The target, a STAS/SEC14 domain-containing protein from Colwelliaceae, has the sequence MRWEVDMNRHGKITFTWENDLFISKVEGPFNELGLAYYSSEIKKSVISKDFKQWRRIEVWDEESIASPETLNIGKELYDWCKNNGCVLEAIVLSTHLQKHIVKDIFKSKIEIFQNITEAKAWLSAHTDKSVTKNEN

The starting design, an 89-residue minibinder, has the sequence MSERTVRLARRVIRELSGRLPEGVTPEEAVELAREAARRAEDAIEAFSLIDAFNMYLQSKGLLSPESNERLQEAARRVARAVREEERRQ

Computed backbone of the complex, before any changes:
């Protein structure tokens, strides 16, 4: 039953759009059910907005942790976003373990920040460069 | 994740997967997951074990609201421990 599946999800993601900027707050810890559910909800939102190019920020709370297997869902979402118009992504992390996990899974493909202000500044500085570079 | 942690996670998952389809009660599986998580040396191994149990029980329709709450509590304990350790540094 649907309510039983909802009760079995661990973790929570809330998100909003500021024009073409997708901002999510990630509150863990997650199990596979939880991250799969929110991954699906994010994809639905991206499809609904239908931006040709968009950007995202993820803000992880201090307890946003999951197994490597569950975090592979996050990696698949990252790849899906790239294939569906996401041109820049920033992540705001709180702990050394989170930084280790993200670097291990994403290598050097994602920019890591300590707060949302720095992440937004970086996105603003690189939006024009990304557009200009892609047009060449 | 350390090589030792990876080996422990693989061993525990293999042993538990082989037992769970063959009559392990949901309550027994939850307690095995919590015990394994307490013995794990780092947070990654602990989360791997808890998540493997959670997903297996869910896929078989054996996850009760009580068992799910106990697994979530175990995961939150691990996350809290990580947070507290990071604050000491």
């Amino acid at each position: 039953m649907r309510w039983e599946v909802d009760m079995n999800r661990h973790g929570k993601i809330t998100f909003t759009w500021e024009n073409d900027l997708f901002i999510s707050k990630v509150e863990g810890p997650f199990n596979e059910l939880g991250l799969a559910y929110y991954s699906s909800e994010i994809k639905k939102s991206v499809i609904s907005k239908d931006f040709k190019q968009w950007r995202r920020i993820e803000v992880w709370d201090e307890e946003s942790i999951a197994s490597p297997e569950t975090l592979n869902i996050g990696k698949e979402l990252y790849d899906w976003c790239k294939n569906n118009g996401c041109v820049l992504e920033a992540i705001v992390l709180s702990t050394h373990l989170q930084k280790h996990i993200v670097k291990d899974i994403f290598k050097s493909k994602i920019e890591i920040f300590q707060n949302i202000t720095e992440a937004k500044a970086w996105l603003s500085a690189h939006t024009d460069k990304s557009v200009t570079k892609n047009e060449n | 994740m350390s090589e030792r942690t990876v080996r422990l996670a693989r061993r525990v998952i293999r042993e538990l997967s082989g037992r769970l389809p063959e009559g392990v009660t949901p309550e027994e599986a939850v307690e095995l997951a919590r015990e394994a998580a307490r013995r794990a040396e780092d947070a990654i191994e602990a989360f791997s074990l808890i998540d493997a149990f959670n997903m297996y029980l869910q896929s078989k329709g054996l996850l009760s609201p009580e068992s799910n709450e106990r697994l979530q509590e175990a995961a939150r304990r691990v996350a809290r421990a990580v947070r507290e350790e990071e604050r000491r540094q």

The site is made largely of loops. On the target, Asp6 to Gly11 and Gly28 to Asn31 lie beside a stretch from Glu62 to Ser67, bordered by helices that carry Glu32, Leu33, Pro68, Glu69, Thr70, His96, Leu97 and Ile101. The starting binder covers this surface mainly with its third and fourth helices. All structures and outcomes described here are computed, and none has been tested by experiment.

The first mutant changes the binder's Phe47 to Leu, Leu63 to Val, Arg76 to Val and Arg83 to Lys. Predicted binding is reduced. In the starting design, Phe47 lies against the target's Pro29 and Ile65 to Ser67, Leu63 touches Asn8, Arg76 touches Pro29, and Arg83 forms a salt bridge with Glu63. Every replacement is smaller, so lost packing is plausible, but the mutant cannot be placed reliably on the target. The starting design remains the current lead.

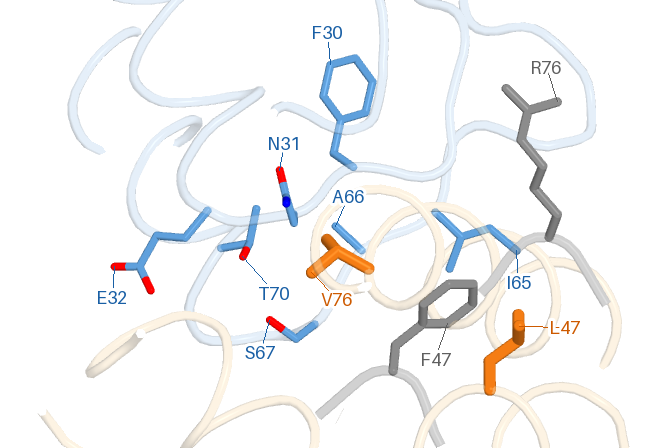
Phe47 to Leu and Arg76 to Val, overlaid on the earlier pose near the target's Ile65, Ala66 and Ser67, with old side chains gray, new ones orange and target residues blue. Throughout, dashed lines are the polar contacts of just the one model drawn; the text counts only contacts that most of the models share.

With Arg76 to Lys and Arg83 to Asn, the modelled interface improves. Lys76 keeps the contact with the target's Pro29. Asn83 gives up the salt bridge to Glu63 and instead hydrogen bonds to the backbone of Glu62. A short amide may suit this loop because it has less flexibility to lose than arginine, although the two mutations are not separated. Both are carried forward.

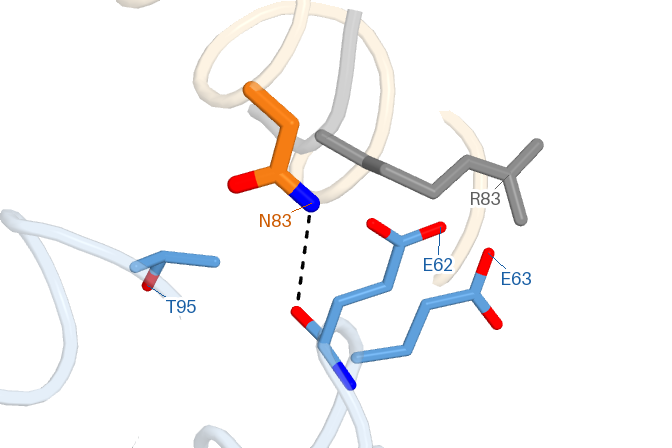
Arg83 to Asn beside the target's Glu62, Glu63 and Thr95.

Thr5 to Glu, together with Asn68 to Leu, ranks far lower and is dropped. Thr5 only grazes the target, whereas Asn68 hydrogen bonds to the target's His10 and to the backbone of Met7. Leucine has a similar size but no polar side-chain atoms. Loss of those bonds is the likelier cause, though there is no dependable model of this complex to confirm it.

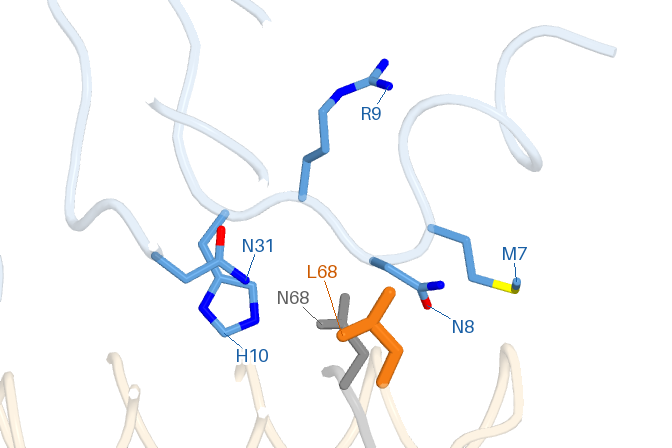
Asn68 to Leu, overlaid on the earlier pose by the target's Met7 to His10.

Asp51 to Asn, made alone, gives a much lower predicted affinity. The binder's Asp51 accepts hydrogen bonds from the target's Ser67 and Thr70 while sitting close to the like charge of Glu32. The amide removes that repulsion but is a weaker acceptor, and the mutant has no well-defined binding position. The current lead, which is retained, may depend on the stronger bonds.

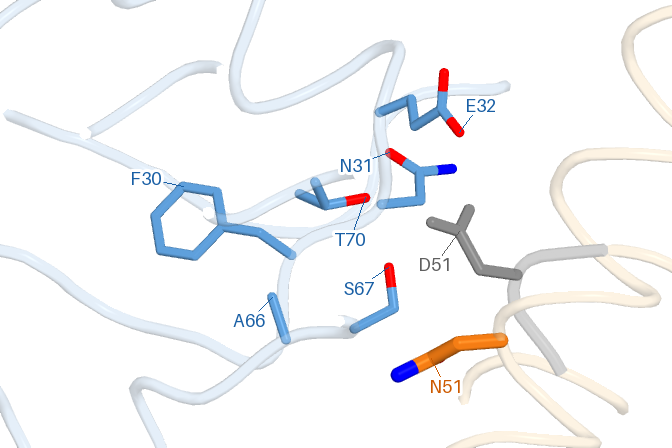
Asp51 to Asn, overlaid on the earlier pose among the target's Glu32, Ser67 and Thr70.

A mutant combining Thr5 to Lys, Phe47 to Gln, Asp51 to Pro and Leu71 to Tyr also ranks far lower, and is discarded. Thr5 and Leu71 are marginal to the interface. Gln47, however, puts a polar group where a ring packed against the target, and Pro51 both removes the bonds to Ser67 and Thr70 and risks kinking the binder's third helix. Either could explain why no credible complex emerges.

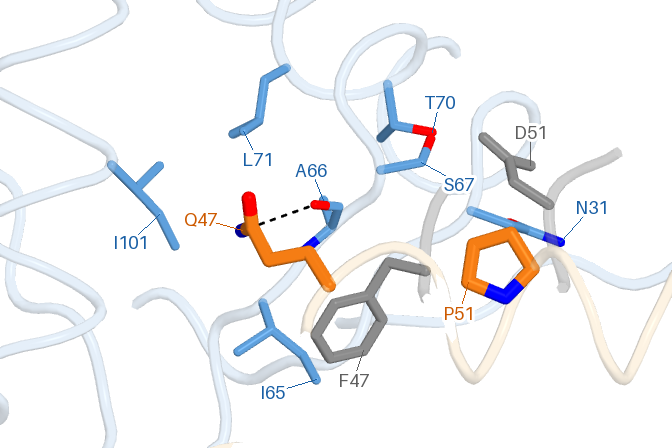
Phe47 to Gln and Asp51 to Pro near the target's Asn31, Ile65, Ser67 and Thr70.

When Phe47 to Ile, Asp51 to Asn and Gln58 to Tyr are made together, predicted binding is greatly reduced. The placement is too uncertain to show how Ile47 meets the target's Ala66 or how Tyr58 meets Leu33. Since Asn51 alone gives a similar loss, the result says little about its companions. The current lead stands.

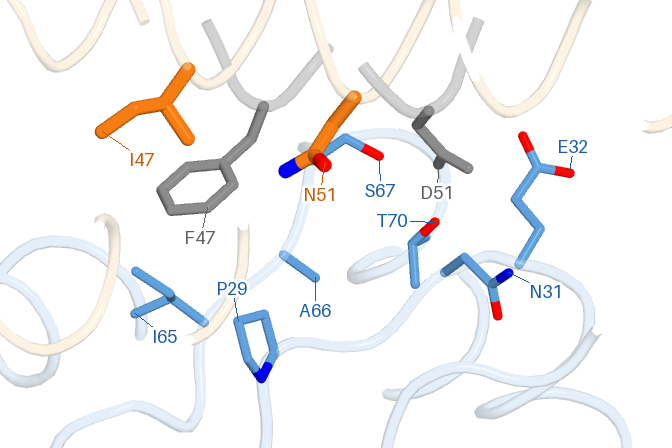
Asp51 to Asn and Phe47 to Ile, overlaid on the earlier pose near the target's Pro29, Asn31 and Ile65 to Ser67.

Pairing Thr5 to Glu with Asp51 to Asn makes the modelled interface deteriorate sharply. Again the binder finds no settled position. An acid at the edge of the site evidently does not compensate for the carboxylate removed beside the target's Ser67 and Thr70, and neither mutation is kept.

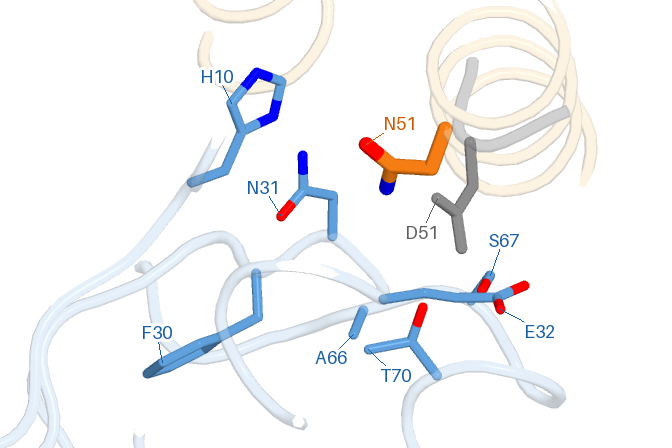
Asp51 to Asn in the mutant carrying Glu5, overlaid on the earlier pose by the target's Asn31, Ser67 and Thr70.

For Asp51 to Glu with Glu86 to Arg, predicted affinity is much lower. Glu51 preserves the charge but lengthens the reach toward the target's Ser67 and Thr70. The binder's Glu86 accepts hydrogen bonds from the backbone of His96 and Leu97, a role arginine cannot fill. Both explanations are inferences, as the mutant lacks a trustworthy pose. It is set aside.

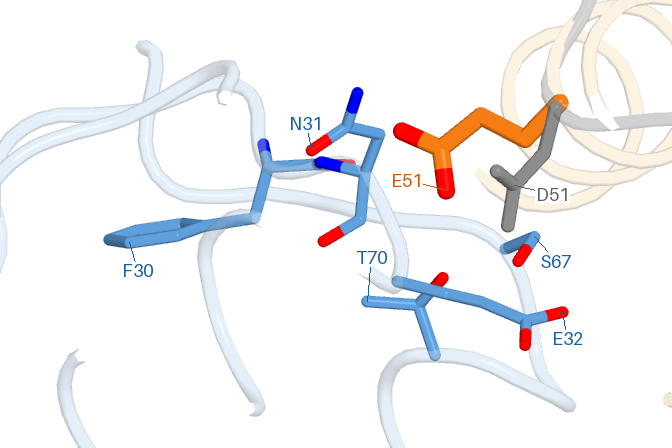
Asp51 to Glu, overlaid on the earlier pose near the target's Glu32, Ser67 and Thr70.

Ile44 to Lys, Phe47 to Val and Ala79 to Gly together rank far lower, leaving the current lead in place. Ile44 rests on the target's Pro68 and Ile101, an unfriendly setting for a charge. Val47 offers less surface than the ring, and Gly79 removes a methyl group from beside Glu63 and Ile65 while probably loosening its helix. The new contacts cannot be established.

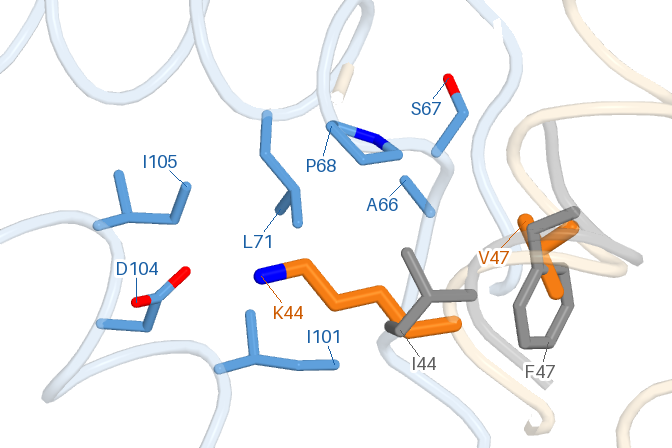
Phe47 to Val and Ile44 to Lys, overlaid on the earlier pose near the target's Ala66, Pro68 and Ile101.

The next mutant carries Thr5 to Glu, Phe47 to Ile, Gln58 to Tyr and Gln72 to Tyr, and predicted binding is improved. Glu5 makes no lasting contact, and Ile47 keeps only the target's Ile65 and Ala66. The tyrosines both extend their coverage: Tyr58 adds Asn8 to Leu33, while Tyr72 adds Pro29 to His10 and hydrogen bonds to the backbone of Gly11. The binder's Ile44 and Met55 also pick up Leu97 and Leu33, respectively. Broad rings with polar tips plausibly suit these loops, but no single mutation can be credited. All four enter the current lead.

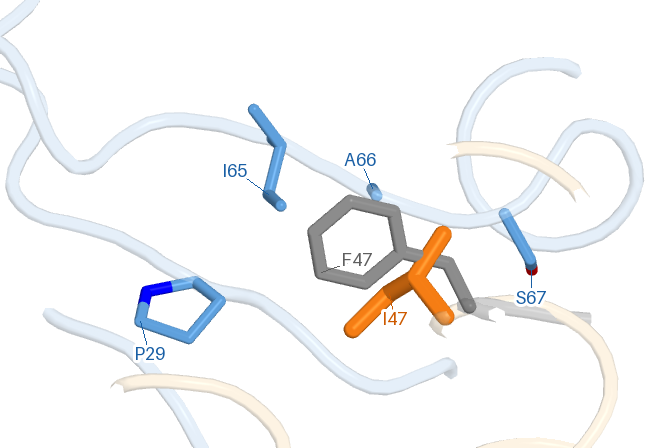
Phe47 to Ile beside the target's Pro29, Ile65, Ala66 and Ser67.

Asp51 to Asn, made alone on this new background, gives a higher predicted affinity and is adopted. Asn51 loses the bond to the target's Thr70 but keeps the one to Ser67 and no longer repels Glu32, while the binder's Met55 gains contact with Asn31. The same mutation was costly earlier, even alongside Ile47 and Tyr58, or alongside Glu5. Perhaps the added support, which now includes Tyr72, holds the binder well enough that relief of repulsion outweighs the lost bond.

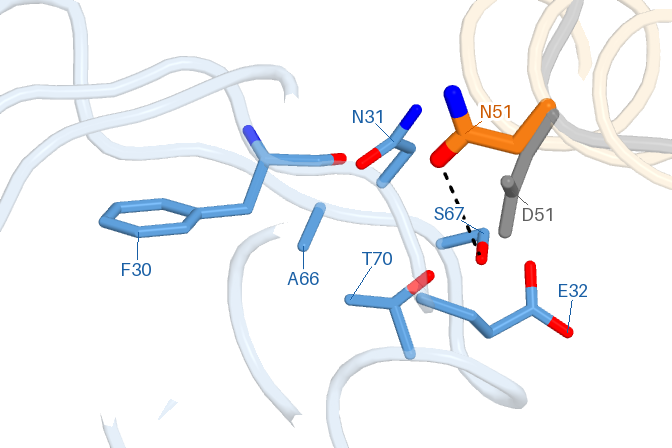
Asp51 to Asn among the target's Asn31, Glu32, Ser67 and Thr70.

With Arg7 to Glu, Leu8 to Glu and Arg77 to Glu, the modelled interface improves greatly. None of these binder positions holds a steady contact with the target, before or after. Elsewhere, the binder's Arg4 gains a salt bridge to Glu69, although Glu5 now lies near the like charges of Glu32 and Glu69, and some packing by Ile47, Asn51 and Met55 is lost. These contacts do not account for so large a gain; an indirect effect on the binder's arginine-rich helices is possible. This mutant becomes the current lead.

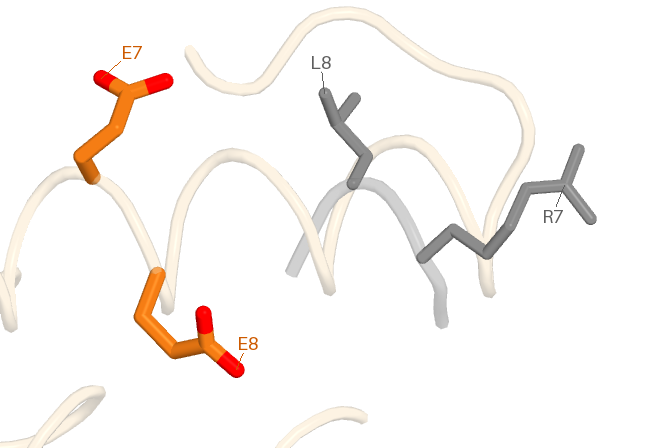
Arg7 to Glu and Leu8 to Glu, with the old binder overlaid on the new pose and no target residue near enough to draw.

Predicted binding is greatly reduced by Glu5 to Asn with Ile44 to Asn. Asn5 removes an apparent repulsion but makes no contact of its own. Asn44 retains only Pro68 of the target's hydrophobic patch, losing Leu97 and Ile101, and Tyr72 loses its bond to Gly11. A polar side chain probably serves this patch poorly, though Asn5 may share the blame. Neither is kept.

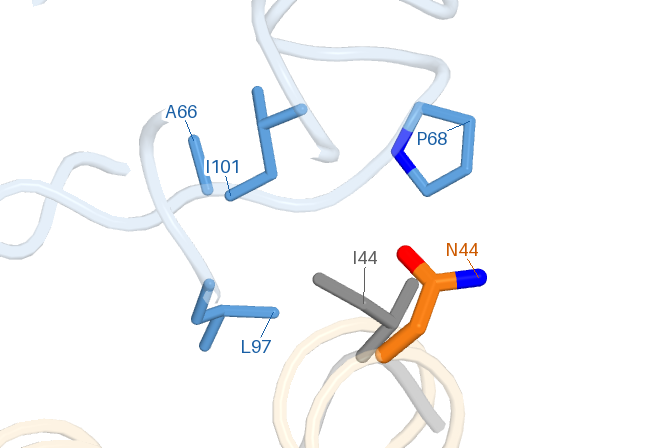
Ile44 to Asn near the target's Pro68, Leu97 and Ile101.

Glu5 to Lys with Ala43 to Val ranks far lower and is rejected. Lys5 finds no partner in the target's Glu32 or Glu69, and the salt bridge from the binder's Arg4 disappears. Val43 packs against Leu97, which alanine hardly reached, but contacts shift elsewhere and Asn68 loses its packing on Met7. The extra bulk may disturb the fit, or Glu5 may help position the first helix; the pair does not distinguish these possibilities.

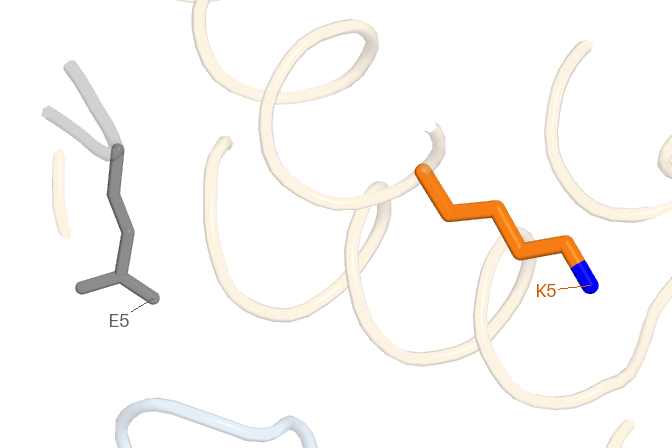
Glu5 to Lys, with the old binder overlaid on the new pose and no target residue near enough to draw.

Glu86 to Phe, on its own, lowers predicted affinity. The ring still touches the target's His96 but cannot hydrogen bond to the backbone of His96 and Leu97, and the binder's Arg87 loses its salt bridge to Glu62. These backbone groups lie at the start of a helix, where free NH groups favor a carboxylate. Packing appears to be an inadequate substitute, and Glu86 stays.

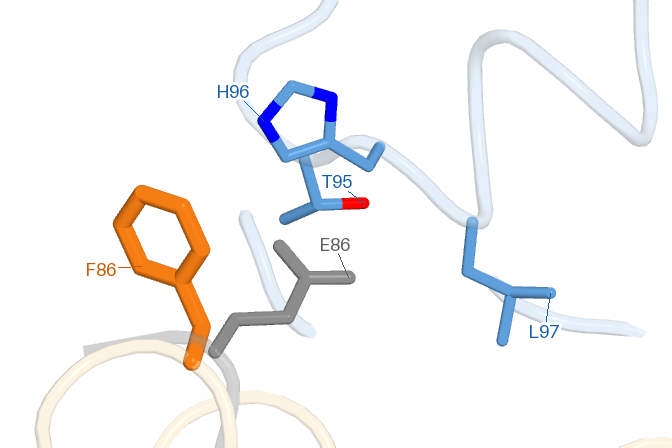
Glu86 to Phe beside the target's Thr95, His96 and Leu97.

The modelled interface deteriorates badly with Glu5 to Val, Asn54 to Leu, Tyr58 to His and Leu63 to Ile. In the current lead, Asn54 hydrogen bonds to the target's Asn31, which leucine cannot do. Tyr58 and Leu63 both cover Asn8, and a smaller ring and a differently branched chain may fit it less well. With no reliable pose, the cause stays unresolved, and the mutant is dropped.

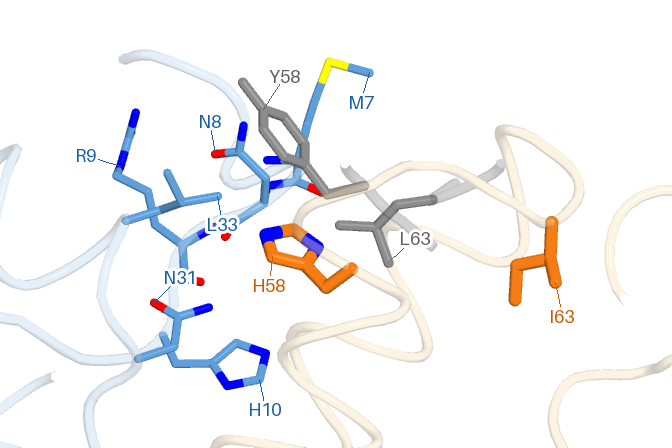
Tyr58 to His and Leu63 to Ile, overlaid on the earlier pose near the target's Asn8, Asn31 and Leu33.

A mutant with Pro65 to Leu, Val78 to Thr and Glu86 to Asp ranks far lower and is not pursued. The binder shifts on the target: Leu65 loses the contact with Met7, Thr78 loses a slight one with Ile65, and Arg4 parts from Glu69. Asp86 hydrogen bonds to His96 but no longer reaches the backbone there or at Leu97. This suggests that length matters as well as charge, though the other mutations may contribute.

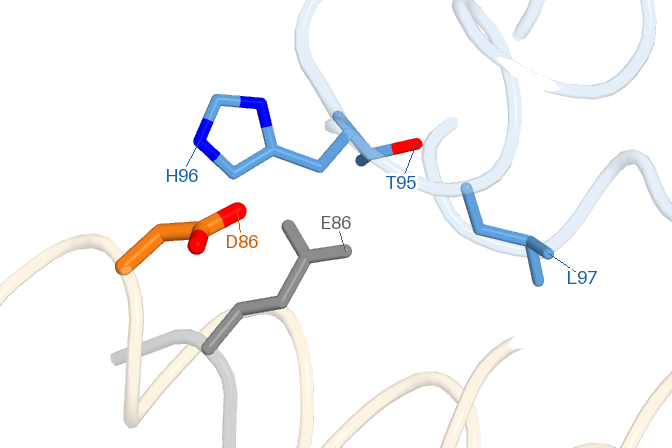
Glu86 to Asp beside the target's Thr95, His96 and Leu97.

With Asn51 to Tyr and Lys76 to Glu, predicted affinity is much lower, and the current lead is unchanged. Tyrosine is probably too large for the space between the target's Asn31 and Ser67. Glu76 replaces the lysine resting on Pro29 and adds negative charge facing an acidic site. No convincing arrangement of the complex is found to test either idea.

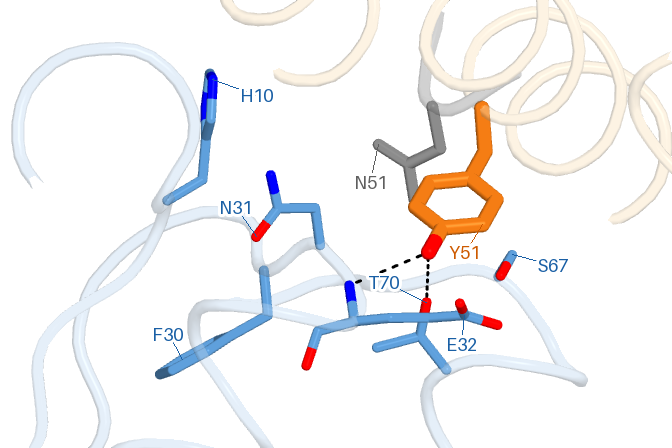
Asn51 to Tyr, overlaid on the earlier pose near the target's Asn31, Ser67 and Thr70.

The best design overall carries Glu5, Glu7, Glu8, Ile47, Asn51, Tyr58, Tyr72, Lys76, Glu77 and Asn83. It ranks far higher than the starting design, and its interface is predicted with confidence. Its sequence is MSEREVEEARRVIRELSGRLPEGVTPEEAVELAREAARRAEDAIEAISLINAFNMYLYSKGLLSPESNERLYEAAKEVARAVNEEERRQ

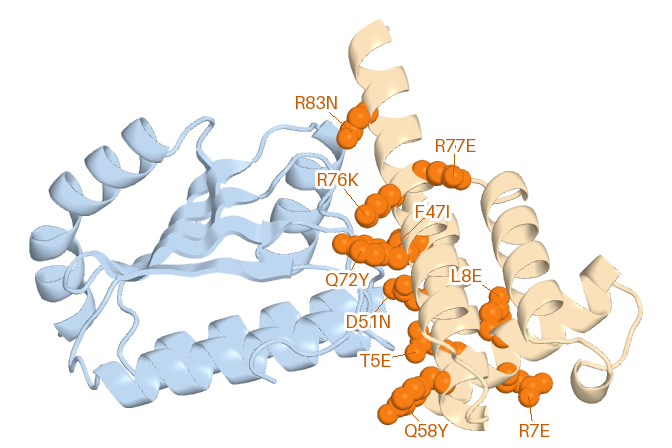
The whole final complex, with the target pale blue, the binder pale orange and side chains that differ from the start shown as orange spheres.

For this target, the predictions favor hydrophobic packing combined with well-placed hydrogen bonds, many of them to exposed backbone. The binder's position 44 suits a nonpolar side chain against Pro68, Leu97 and Ile101, with isoleucine accommodated at 47 beside Ala66 and Ser67. The favored designs have tyrosines at 58 and 72, covering the target's Asn8 and Leu33 and its His10 and Pro29. They place amides at 54, 68 and 83 to meet Asn31, the loop around His10 and the backbone of Glu62, and glutamate at 86 to reach the backbone of His96 and Leu97. Position 51 prefers a short polar side chain toward Ser67: aspartate in the early background, asparagine once the surrounding interface is remodelled. Glutamates at 7, 8 and 77 are favored as a group, for reasons that remain unclear.

The predictions weigh against polar residues at 44, bulk or proline at 51, and loss of hydrogen bonding at 54, 68 or 86. Most of these cautions come from combined mutations and are correspondingly tentative, as is the case for leaving Glu5 in place despite the target's nearby acids.